Reading a binder's interface, one substitution at a time: an antibody Fv on a sigma-70 region 4 domain

Start with a tyrosine. It sits on a helix of our target, and several loops of the binder's light chain gather around it. The target is an RNA polymerase sigma-70 region 4 domain-containing protein from a Nitrospirota bacterium. In bacterial transcription, region 4 of sigma-70 factors is best known for recognizing the promoter's -35 element.

Target sequence: MEEYKVFSEEEEEIYDREIYILMGKIKDGMHIDEACREISTDDPEMKQIIEDDILKIIIANLHYQQGMSLEDVAKELDIELQRVKETQKIMLEDVMHTLNEEGINGSSSGMTH

The binder is an antibody Fv, a VH paired with a VL, and residues are numbered straight along each chain.

Starting design, VH and VL: VH: QVQLVQSGAEVKKPGASVKVSCKASGYIFTFSSLHWVRQAPGQGLEWIGKIILLFNRTHFNQKFEDRATLTVDRSTSTVYMELSSLRSEDTAVYYCAKQFFDGLDYWGQGTTVTVSS VL: DIQMTQSPSSLSASVGDRVTITCRTSGNIDGWLAWYQQKPGKAPKLLIYNANTLEDAVPSRFSGSGSGTDYTLTISSLQPEDFATYYCQHGSYRSWTFGGGTKVEIK

A model of the two together, with the target as the first chain:
């Protein structure tokens, strides 16, 4: 069963604010796990969603936009490579799932390196 | 190379709607956000909204929330911006632009929308 | 939402001049600020992101600085191709805003 939480408008504002703050802390050199421990919501489901999403954003920016290897992403964040690889797999599966729901096999004409 | 190619110029009457397309290529479409920005003649840049393709979420400038819609065709890497209930002050060049960190690193060529009675 | 106040709205300068454009925000934006150059009839061009990081192929005479609520774009020695309108911009996850622009004209 898909565990998708529908956020209220207030919850979306908290999510958006926390992602912004997390990106700033990580940009300034804080370890991603330390930054995530400072997330200011007591809702453990929201906290987990934010924590999962921040790594996806980082992979999108560093690996896919800048061409950094996944190994170097893991080194930059000081986390296990397997964790980065598992997150990448989820990102790619989510892309394929969305395209299949639209009745079209996944395709992208825009890969750049 | 990254390219954003927009649909052609539109002339509309007040009260109509316009739908502008933006076809992306040269990068992985899903992993970047796409923004819409407009510029009225002789005026500055005005942010309309964005689609966060990674998470399938949209956000709009509050000014446009009730009139603007973003849709996407992932199979063609194309985003559509629709603006309804057009007024003469909606006459502008409409740009799509690709996000890179906290900025917009690639821009479409612009689509002129003219709203006249 | 963050309000962006860009000053001056226009200025006149000569080739070789040092030009300074400021952008003030209504709240702390922690350096999440970009600068753009726009020439007539063209789309804007990203110059600087993250307050002080030059985009690829942008000449080193451009620099960005600032923190908190006060940010500056500096052109150390103005060149003929630098006469344009400049915009600052801030964006959060939810909302993006441009400054009003600064038109740099030849004296």
């Amino acid at each position: 069963m898909e565990e998708y939480k529908v956020f209220s408008e207030e919850e979306e504002e908290i999510y958006d604010r926390e992602i912004y703050i997390l990106m700033g802390k990580i940009k300034d050199g804080m370890h991603i796990d330390e930054a995530c421990r400072e997330i200011s919501t007591d809702d453990p489901e929201m906290k987990q969603i934010i924590e999962d999403d921040i790594l996806k954003i980082i992979i999108a920016n560093l690996h896919y936009q800048q061409g950094m290897s996944l190994e170097d992403v893991a080194k930059e964040l000081d986390i296990e490579l397997q964790r980065v690889k598992e997150t990448q797999k989820i990102m790619l599966e989510d892309v394929m799932h969305t395209l299949n729901e639209e009745g079209i096999n996944g395709s992208s004409s825009g890969m750049t390196h | 190379q990254v390219q954003l190619v927009q649909s052609g110029a539109e002339v509309k009457k007040p009260g109509a709607s316009v739908k502008v397309s933006c076809k992306a290529s040269g990068y992985i479409f899903t992993f970047s956000s796409l923004h819409w920005v407009r510029q009225a003649p002789g005026q500055g840049l005005e942010w309309i909204g964005k689609i966060i393709l990674l998470f399938n979420r949209t956000h709009f400038n509050q000014k446009f929330e009730d009139r603007a819609t973003l849709t996407v065709d992932r199979s063609t890497s194309t985003v559509y911006m629709e603006l309804s209930s057009l007024r003469s002050e909606d006459t502008a060049v409409y740009y799509c632009a690709k996000q890179f960190f906290d900025g917009l690193d690639y821009w479409g060529q612009g689509t002129t929308v003219t709203v006249s009675s | 939402d963050i309000q962006m106040t860009q000053s001056p709205s226009s200025l006149s300068a000569s080739v070789g001049d040092r030009v300074t454009i400021t952008c003030r925000t209504s709240g702390n934006i922690d350096g999440w600020l970009a600068w753009y150059q726009q020439k007539p009839g063209k789309a804007p061009k990203l110059l600087i992101y993250n307050a002080n990081t030059l985009e690829d192929a942008v000449p080193s005479r451009f620099s960005g600085s600032g923190s908190g609520t006060d940010y500056t774009l500096t052109i150390s020695s103005l060149q003929p191709e630098d006469f344009a309108t400049y915009y600052c911009q801030h964006g959060s996850y939810r909302s993006w805003t441009f400054g009003g622009g600064t038109k740099v004209e030849i004296k």

That tyrosine is the target's Tyr20. In the starting design, VL Trp32, His90 and Ser92 all pack on it, and the backbone of VL Ile29 hydrogen-bonds to it. Around it lie the target's Tyr15, Asp16, Ile19, Met23, Gly24 and Lys27, a mix of greasy, acidic and basic neighbors. VH works mostly on other helices. Its Phe31 lies against the target's Tyr64, Met91, Leu92 and Val95, its Phe55 meets Asp53, Lys56 and Ile57, and its Phe100 and Phe101 cover the stretch from Asn61 to Gln66.

A word of caution: the structures and the changes in binding are all computed, and none has been measured. Each trial makes its substitution in the running best, the design that leads at that moment.

Trial 1. We begin in the first VH loop with Phe31Asn. In the starting design, Phe31 packs on the target's Tyr64, Met91, Leu92 and Val95, and its backbone hydrogen-bonds to Gln65. Introducing Phe31Asn into the binder is predicted to decrease its affinity for the target, and by a wide margin. The running best stays as it was. The model gives no trustworthy placement for the variant, so there are no new contacts to read. A likely reason is that a small polar side chain is a poor partner for such a greasy patch.

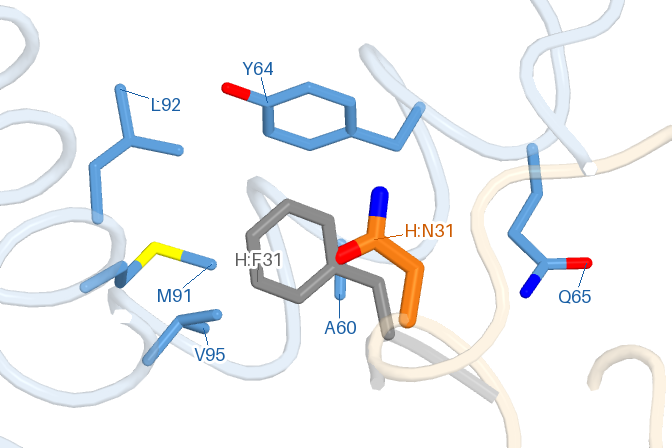
VH Phe31Asn laid onto the earlier design's pose, with the old side chain in gray, the new one in orange and the target's residues, including Tyr64, Met91, Leu92 and Val95, in blue. Throughout, dashed lines are the polar contacts of just the one model drawn; some don't hold up in repeat predictions, and the text doesn't count them.

Trial 2. Four positions earlier in VH, the substitution is Tyr27Trp. Tyr27 makes no steady contact with the target. Once Tyr27Trp is introduced, the binder becomes, by prediction, a much weaker binder, and the running best is kept. Again the modelled complex is too uncertain to interpret. The contacts don't explain the size of this loss. Perhaps the larger ring disturbs the loop that carries Phe31, but that is only an inference.

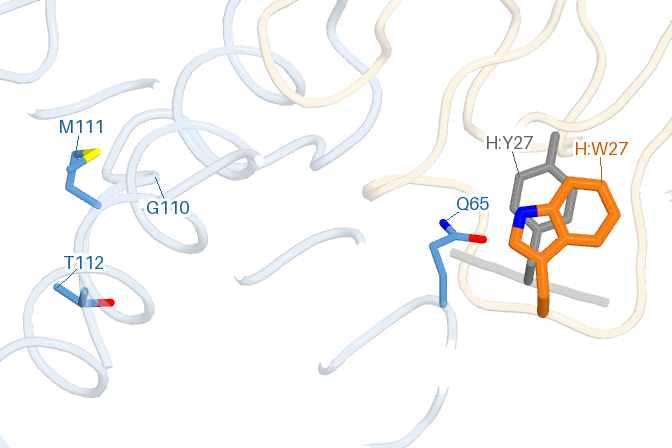
VH Tyr27Trp, drawn with the target's Gln65, Gly110, Met111 and Thr112.

Trial 3. Next door is Gly26Met, also in VH. Gly26 has no steady target contact either. For the Gly26Met variant, predicted affinity for the target relative to the running best falls steeply. We go on with the design we had. No reliable pose comes out, and the old contacts offer no direct explanation. Glycine can adopt backbone shapes that other residues resist, so a long side chain here may upset the loop's fold.

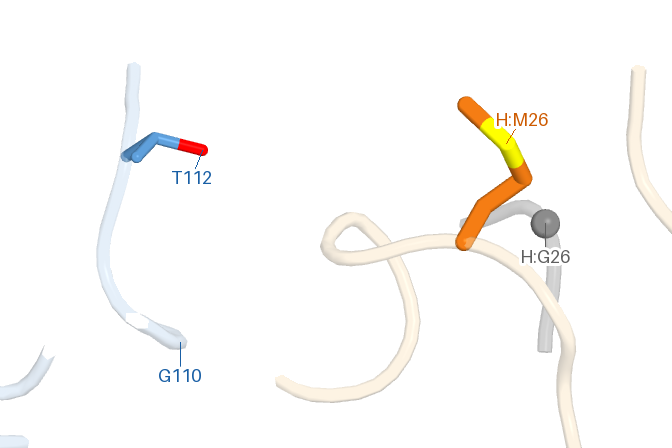
VH Gly26Met, drawn with the target's Gly110 and Thr112.

Trial 4. Now across to VL, and back to that tyrosine. The substitution is His90Phe, and His90 packs on the target's Tyr20. For the His90Phe variant, the interface with the target is predicted to bind worse, a plain loss rather than a drastic one. The running best is unchanged. The model can't settle the new side chain with any confidence. Since phenylalanine is also aromatic, the likelier loss is histidine's polar character.

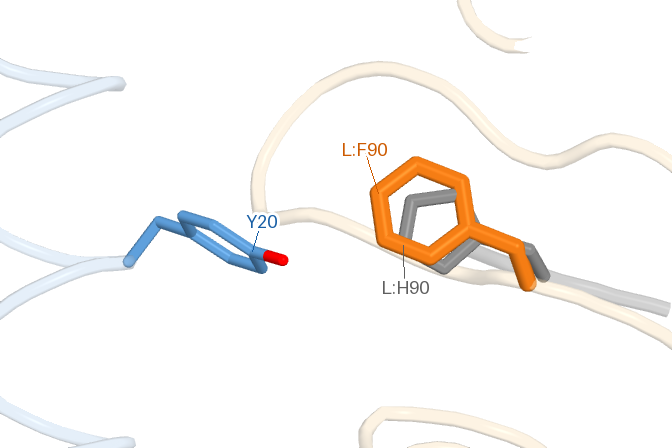
VL His90Phe, drawn with the target's Tyr20.

Trial 5. Staying in VL, we have Trp32Phe. Trp32 spreads over the target's Tyr20, Met23, Gly24 and Lys27. Trp32Phe seems to diminish affinity severely, as far as the prediction goes, and the variant is set aside. There is no dependable pose to compare. Phenylalanine keeps an aromatic ring but is smaller, so it probably covers less of this four-residue surface.

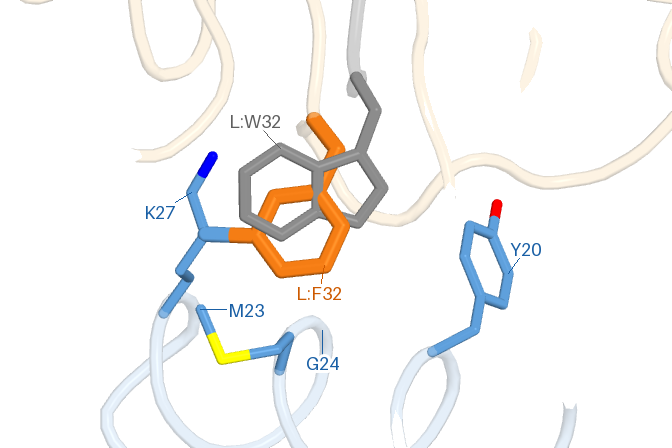
VL Trp32Phe, drawn with the target's Tyr20, Met23, Gly24 and Lys27.

Trial 6. Two positions back in VL comes Asp30Asn. The contact here belongs to the backbone: Asp30 hydrogen-bonds through it to the target's Lys27. Swapped into the running best, the Asp30Asn change is predicted to boost binding to the target, a clear gain. It is carried forward, so the running best now has VL Asn30. The backbone hydrogen bond to Lys27 is still there, and no new contact appears. The substitution removes a negative charge, but the contacts don't show why that should help.

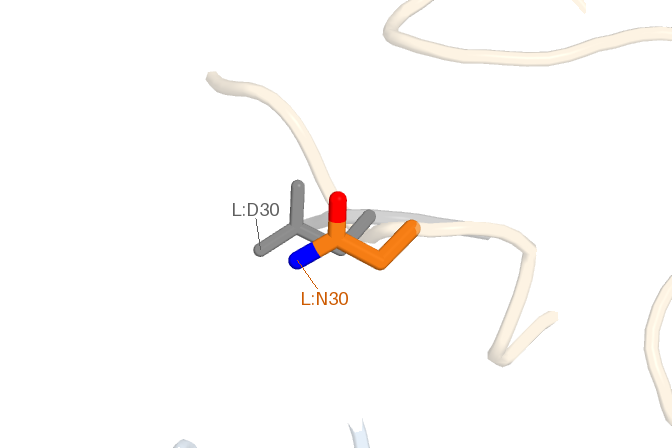
VL Asp30Asn, with no target residue close enough to be drawn.

Trial 7. Back to VH position 31, this time with Phe31Leu. Phe31 still packs on the target's Tyr64, Met91, Leu92 and Val95, with its backbone bonded to Gln65. Introducing Phe31Leu into the binder is expected to decrease its affinity for the target, again by a large amount. The running best keeps its phenylalanine. The variant has no pose worth reading. Leucine is greasy, as asparagine is not, so hydrophobic character alone doesn't seem to be enough here. The flat aromatic ring probably matters too.

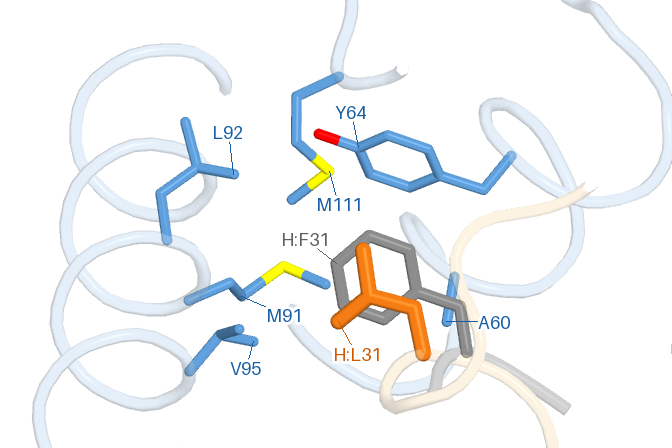
VH Phe31Leu, drawn with the target's Ala60, Tyr64, Met91, Leu92, Val95 and Met111.

Trial 8. Same position, and now the ring stays: Phe31Tyr. The contacts at stake are the ones we have just been through, on Tyr64, Met91, Leu92 and Val95 of the target, plus the backbone bond to Gln65. Once Phe31Tyr is introduced, the binder becomes a far weaker binder in the prediction, and the running best stands. Here too the model commits to no clear arrangement. Tyrosine differs from phenylalanine by one hydroxyl, so a likely reading is that this greasy patch has no good place for the added polar group.

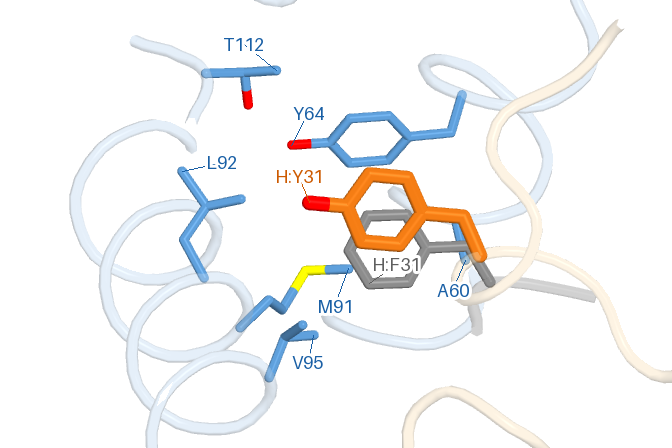
VH Phe31Tyr, drawn with the target's Ala60, Tyr64, Met91, Leu92, Val95 and Thr112.

Trial 9. We move to the second VH loop for Phe55Leu. Phe55 packs on the target's Asp53, Lys56 and Ile57. For the Phe55Leu variant, affinity for the target relative to the running best falls, by prediction, plainly but not drastically. Phe55 therefore stays. The new pose is too uncertain to say what Leu55 touches. It is reasonable to infer that leucine, with no ring, covers this surface less well.

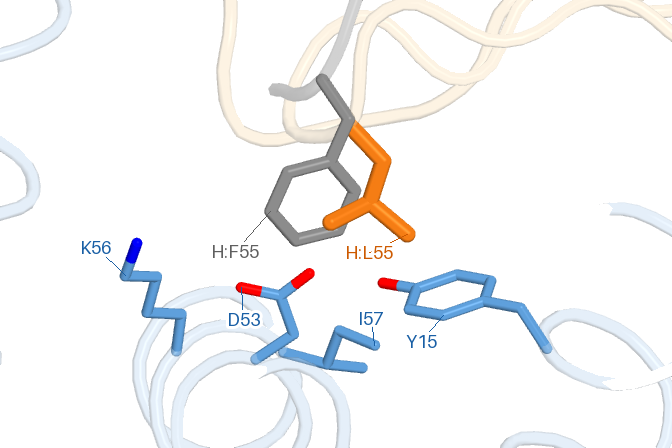
VH Phe55Leu, drawn with the target's Tyr15, Asp53, Lys56 and Ile57.

Trial 10. Beside Phe31 in VH sits a small residue, and the substitution is Ser32Gly. Ser32 only grazes the target's Gln65. For the Ser32Gly variant, the interface with the target is predicted to bind much worse, and the running best is retained. No confident structure comes back. So slight a contact can't account for so large a loss. Glycine is more flexible, and it may loosen the loop beside Phe31.

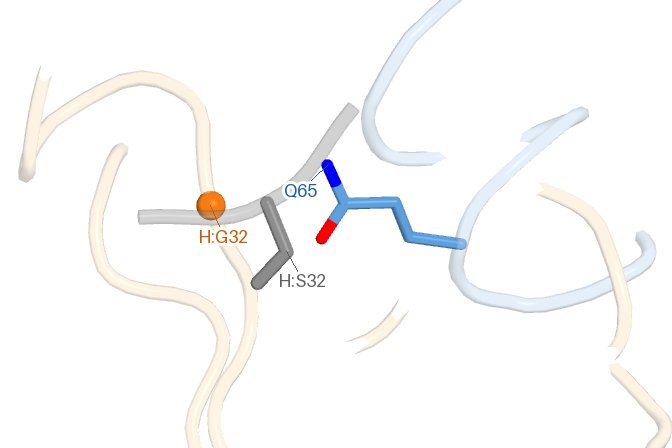
VH Ser32Gly, drawn with the target's Gln65.

Trial 11. VH position 55 returns with Phe55Met. As before, Phe55 rests on the target's Asp53, Lys56 and Ile57. Phe55Met seems to diminish affinity strongly, according to the model, and the running best doesn't change. The variant's placement can't be trusted in detail. Methionine is greasy but flexible and has no ring. With leucine also predicted to lose here, an aromatic side chain looks like the better match.

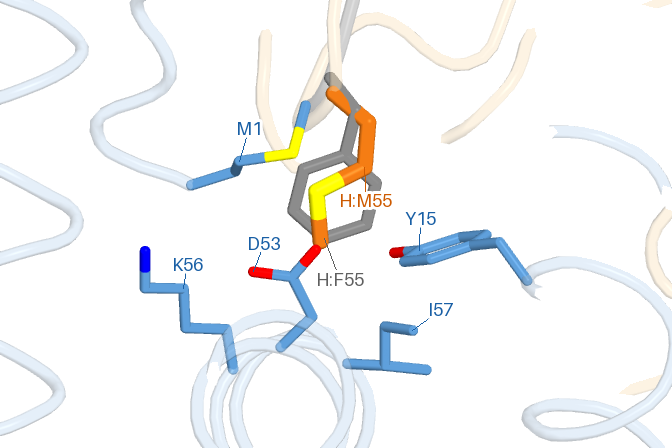
VH Phe55Met, drawn with the target's Met1, Tyr15, Asp53, Lys56 and Ile57.

Trial 12. Over to the third VL loop, for Arg94Lys. Arg94 packs on the target's Asp16 and forms a salt bridge with it. Swapped into the running best, the Arg94Lys change is not predicted to alter binding to the target to any real degree. Arginine stays in the running best. Lys94 gives up the salt bridge and comes only lightly near Glu13. Both side chains are positive and this edge of the target is acidic, which may be why the exchange costs so little.

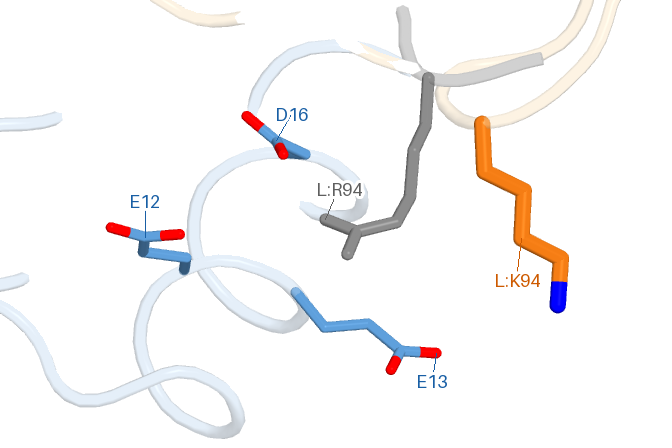
VL Arg94Lys, drawn with the target's Glu12, Glu13 and Asp16.

Trial 13. Two positions before that, in VL, is Ser92Phe. Ser92 is a small residue packing on the target's Tyr20. Introducing Ser92Phe into the binder is predicted to increase its affinity for the target, and the gain is large. The running best now carries VL Phe92 along with Asn30. Phe92 packs on both Tyr20 and Met23. The whole pose also shifts, and the backbone of VH Phe101 gains a hydrogen bond to the target's Asn61. The larger aromatic side chain probably buries more greasy surface, though how much the shift itself contributes is unclear.

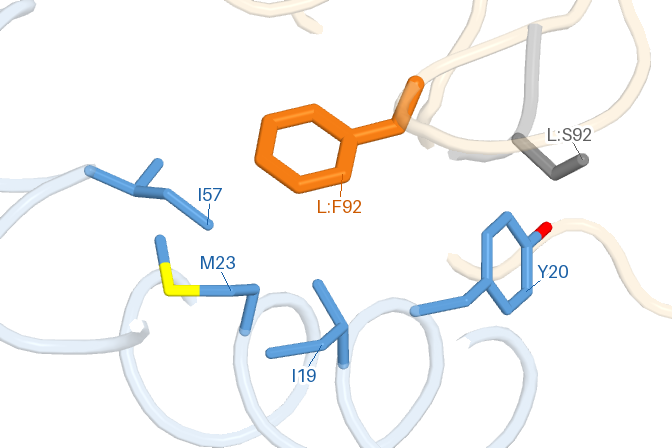
VL Ser92Phe, drawn with the target's Ile19, Tyr20, Met23 and Ile57.

Trial 14. In the first VL loop, between Asn30 and Trp32, we try Gly31Trp. Gly31 makes only a faint contact with the target's Lys27. Once Gly31Trp is introduced, the binder becomes a much weaker binder, on the computed ranking, and glycine is kept. The model finds no arrangement it can stand behind. A tryptophan is very bulky for a spot held by glycine, and it may well push its neighbors out of place.

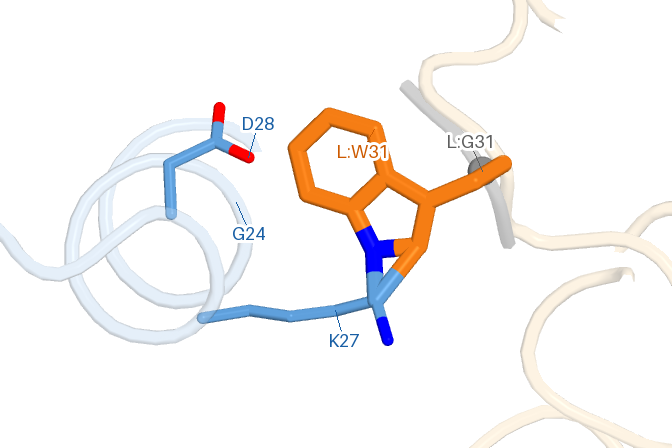
VL Gly31Trp, drawn with the target's Gly24, Lys27 and Asp28.

Trial 15. Back in the second VH loop, the substitution is His59Lys. His59 lies at the margin, just within reach of the target's Asp16. For the His59Lys variant, predicted affinity for the target relative to the running best stays about level, and His59 remains. Lys59 does form a salt bridge with Asp16, and VH Phe101 now packs on Gln66. Against that, Phe101 loses its backbone bond to Asn61, VL Tyr93 leaves Tyr15, and VL Arg94 no longer packs on Asp16. The new salt bridge may simply be offset by those losses.

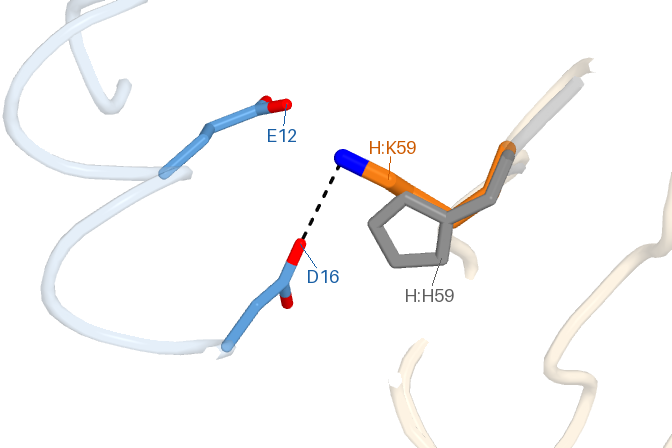
VH His59Lys, drawn with the target's Glu12 and Asp16.

Trial 16. In the first VH loop we look at Thr30Ile. Thr30 packs on the target's Val95. For the Thr30Ile variant, the interface with the target is predicted to bind far worse, so threonine stays. Ile30 still packs on Val95, VH Arg74 gains a salt bridge with Glu102, and VH Phe101 reaches Gln66. But VH Phe31 loses Leu92, and VL Phe92 loses Tyr20. The bulkier side chain may nudge the binder off two greasy contacts, although the contacts alone hardly account for so big a drop.

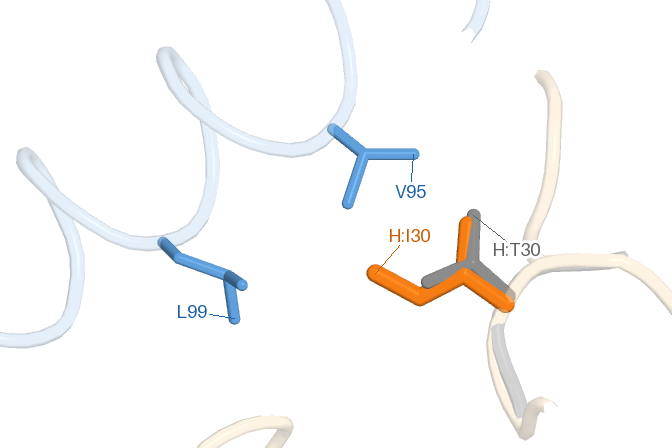
VH Thr30Ile, drawn with the target's Val95 and Leu99.

Trial 17. In the third VH loop comes Phe101Trp. Phe101 packs on the target's Asn61 and Leu62, and its backbone hydrogen-bonds to Asn61. Phe101Trp seems to enhance affinity, in the model's estimate, by a clear step. The running best takes up VH Trp101. All the earlier contacts of this residue remain, and it adds a hydrogen bond to Gln66, while VH Phe31 loses its backbone bond to Gln65. Tryptophan keeps the aromatic surface and can also form a side-chain hydrogen bond, which phenylalanine can't, and that is the likely benefit.

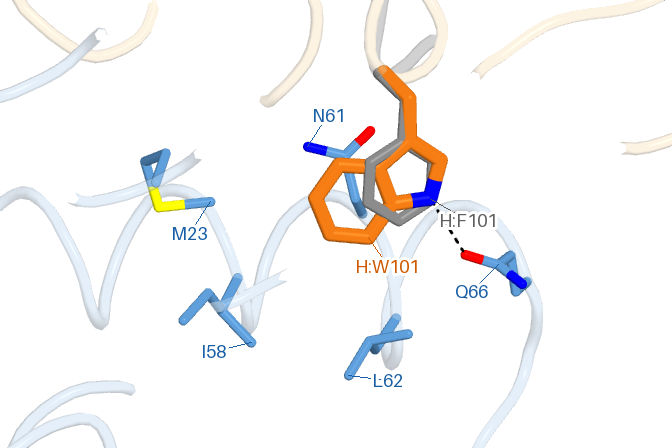
VH Phe101Trp, drawn with the target's Met23, Ile58, Asn61, Leu62 and Gln66.

Trial 18. In the first VL loop, the substitution is Asn28Met. Asn28 just brushes the target's Tyr20. Swapped into the running best, the Asn28Met change is not expected to alter binding to the target noticeably, and asparagine stays. Met28 brushes Tyr20 just as lightly. With so little contact before or after, a level result is no surprise.

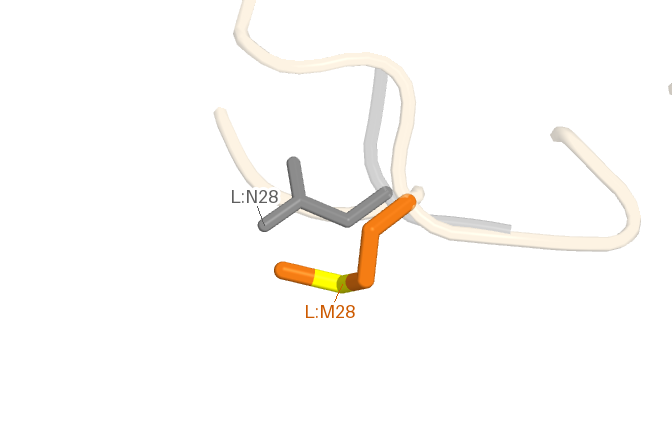
VL Asn28Met, with no target residue close enough to be drawn.

The overall best is therefore the starting design with three substitutions, VL Asp30Asn + VL Ser92Phe + VH Phe101Trp. It is predicted to bind far more tightly than the design we began with.

Final design, VH and VL: VH: QVQLVQSGAEVKKPGASVKVSCKASGYIFTFSSLHWVRQAPGQGLEWIGKIILLFNRTHFNQKFEDRATLTVDRSTSTVYMELSSLRSEDTAVYYCAKQFWDGLDYWGQGTTVTVSS VL: DIQMTQSPSSLSASVGDRVTITCRTSGNINGWLAWYQQKPGKAPKLLIYNANTLEDAVPSRFSGSGSGTDYTLTISSLQPEDFATYYCQHGFYRSWTFGGGTKVEIK

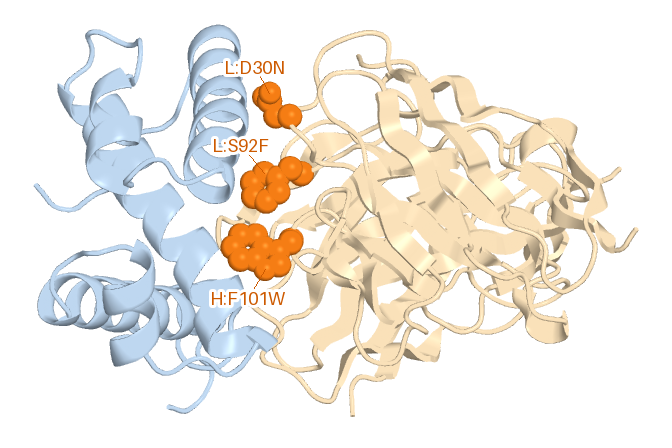
The whole final complex, with the target in pale blue, the binder in pale orange, and the side chains that differ from the start shown as orange spheres.

So what does this target want from a binder? The predictions favor aromatic side chains at a few key places. At VH 31, against the target's Tyr64, Met91, Leu92 and Val95, they favor phenylalanine itself: asparagine, leucine and tyrosine all lose heavily. At VH 55, over Asp53, Lys56 and Ile57, phenylalanine is again preferred to leucine or methionine. At VH 101, tryptophan does better than phenylalanine, probably by adding a hydrogen bond to Gln66.

Around the target's Tyr20, the advice is to keep VL Trp32 at full size, keep VL His90 rather than trade it for phenylalanine, and place a phenylalanine at VL 92, where it can also reach Met23. At VL 30, asparagine is favored over aspartate, for reasons the contacts leave open.

The acidic edge, around Glu12, Glu13 and Asp16, suits positive charge, but the predictions are relaxed about its form. Lysine does about as well as arginine at VL 94, and a new lysine at VH 59 brings no net gain.

Finally, be wary of the loop residues that barely touch the target. Changes at VH 26, 27 and 32 and at VL 31 are all predicted to be very costly, perhaps because these residues shape the loops. VH 30 does touch the target, yet isoleucine fares badly there too. VL 28 appears more tolerant, at least of methionine. On these predictions, a sensible plan is to leave the loop supports alone and look for gains where a larger aromatic side chain can add contacts without giving up those already made.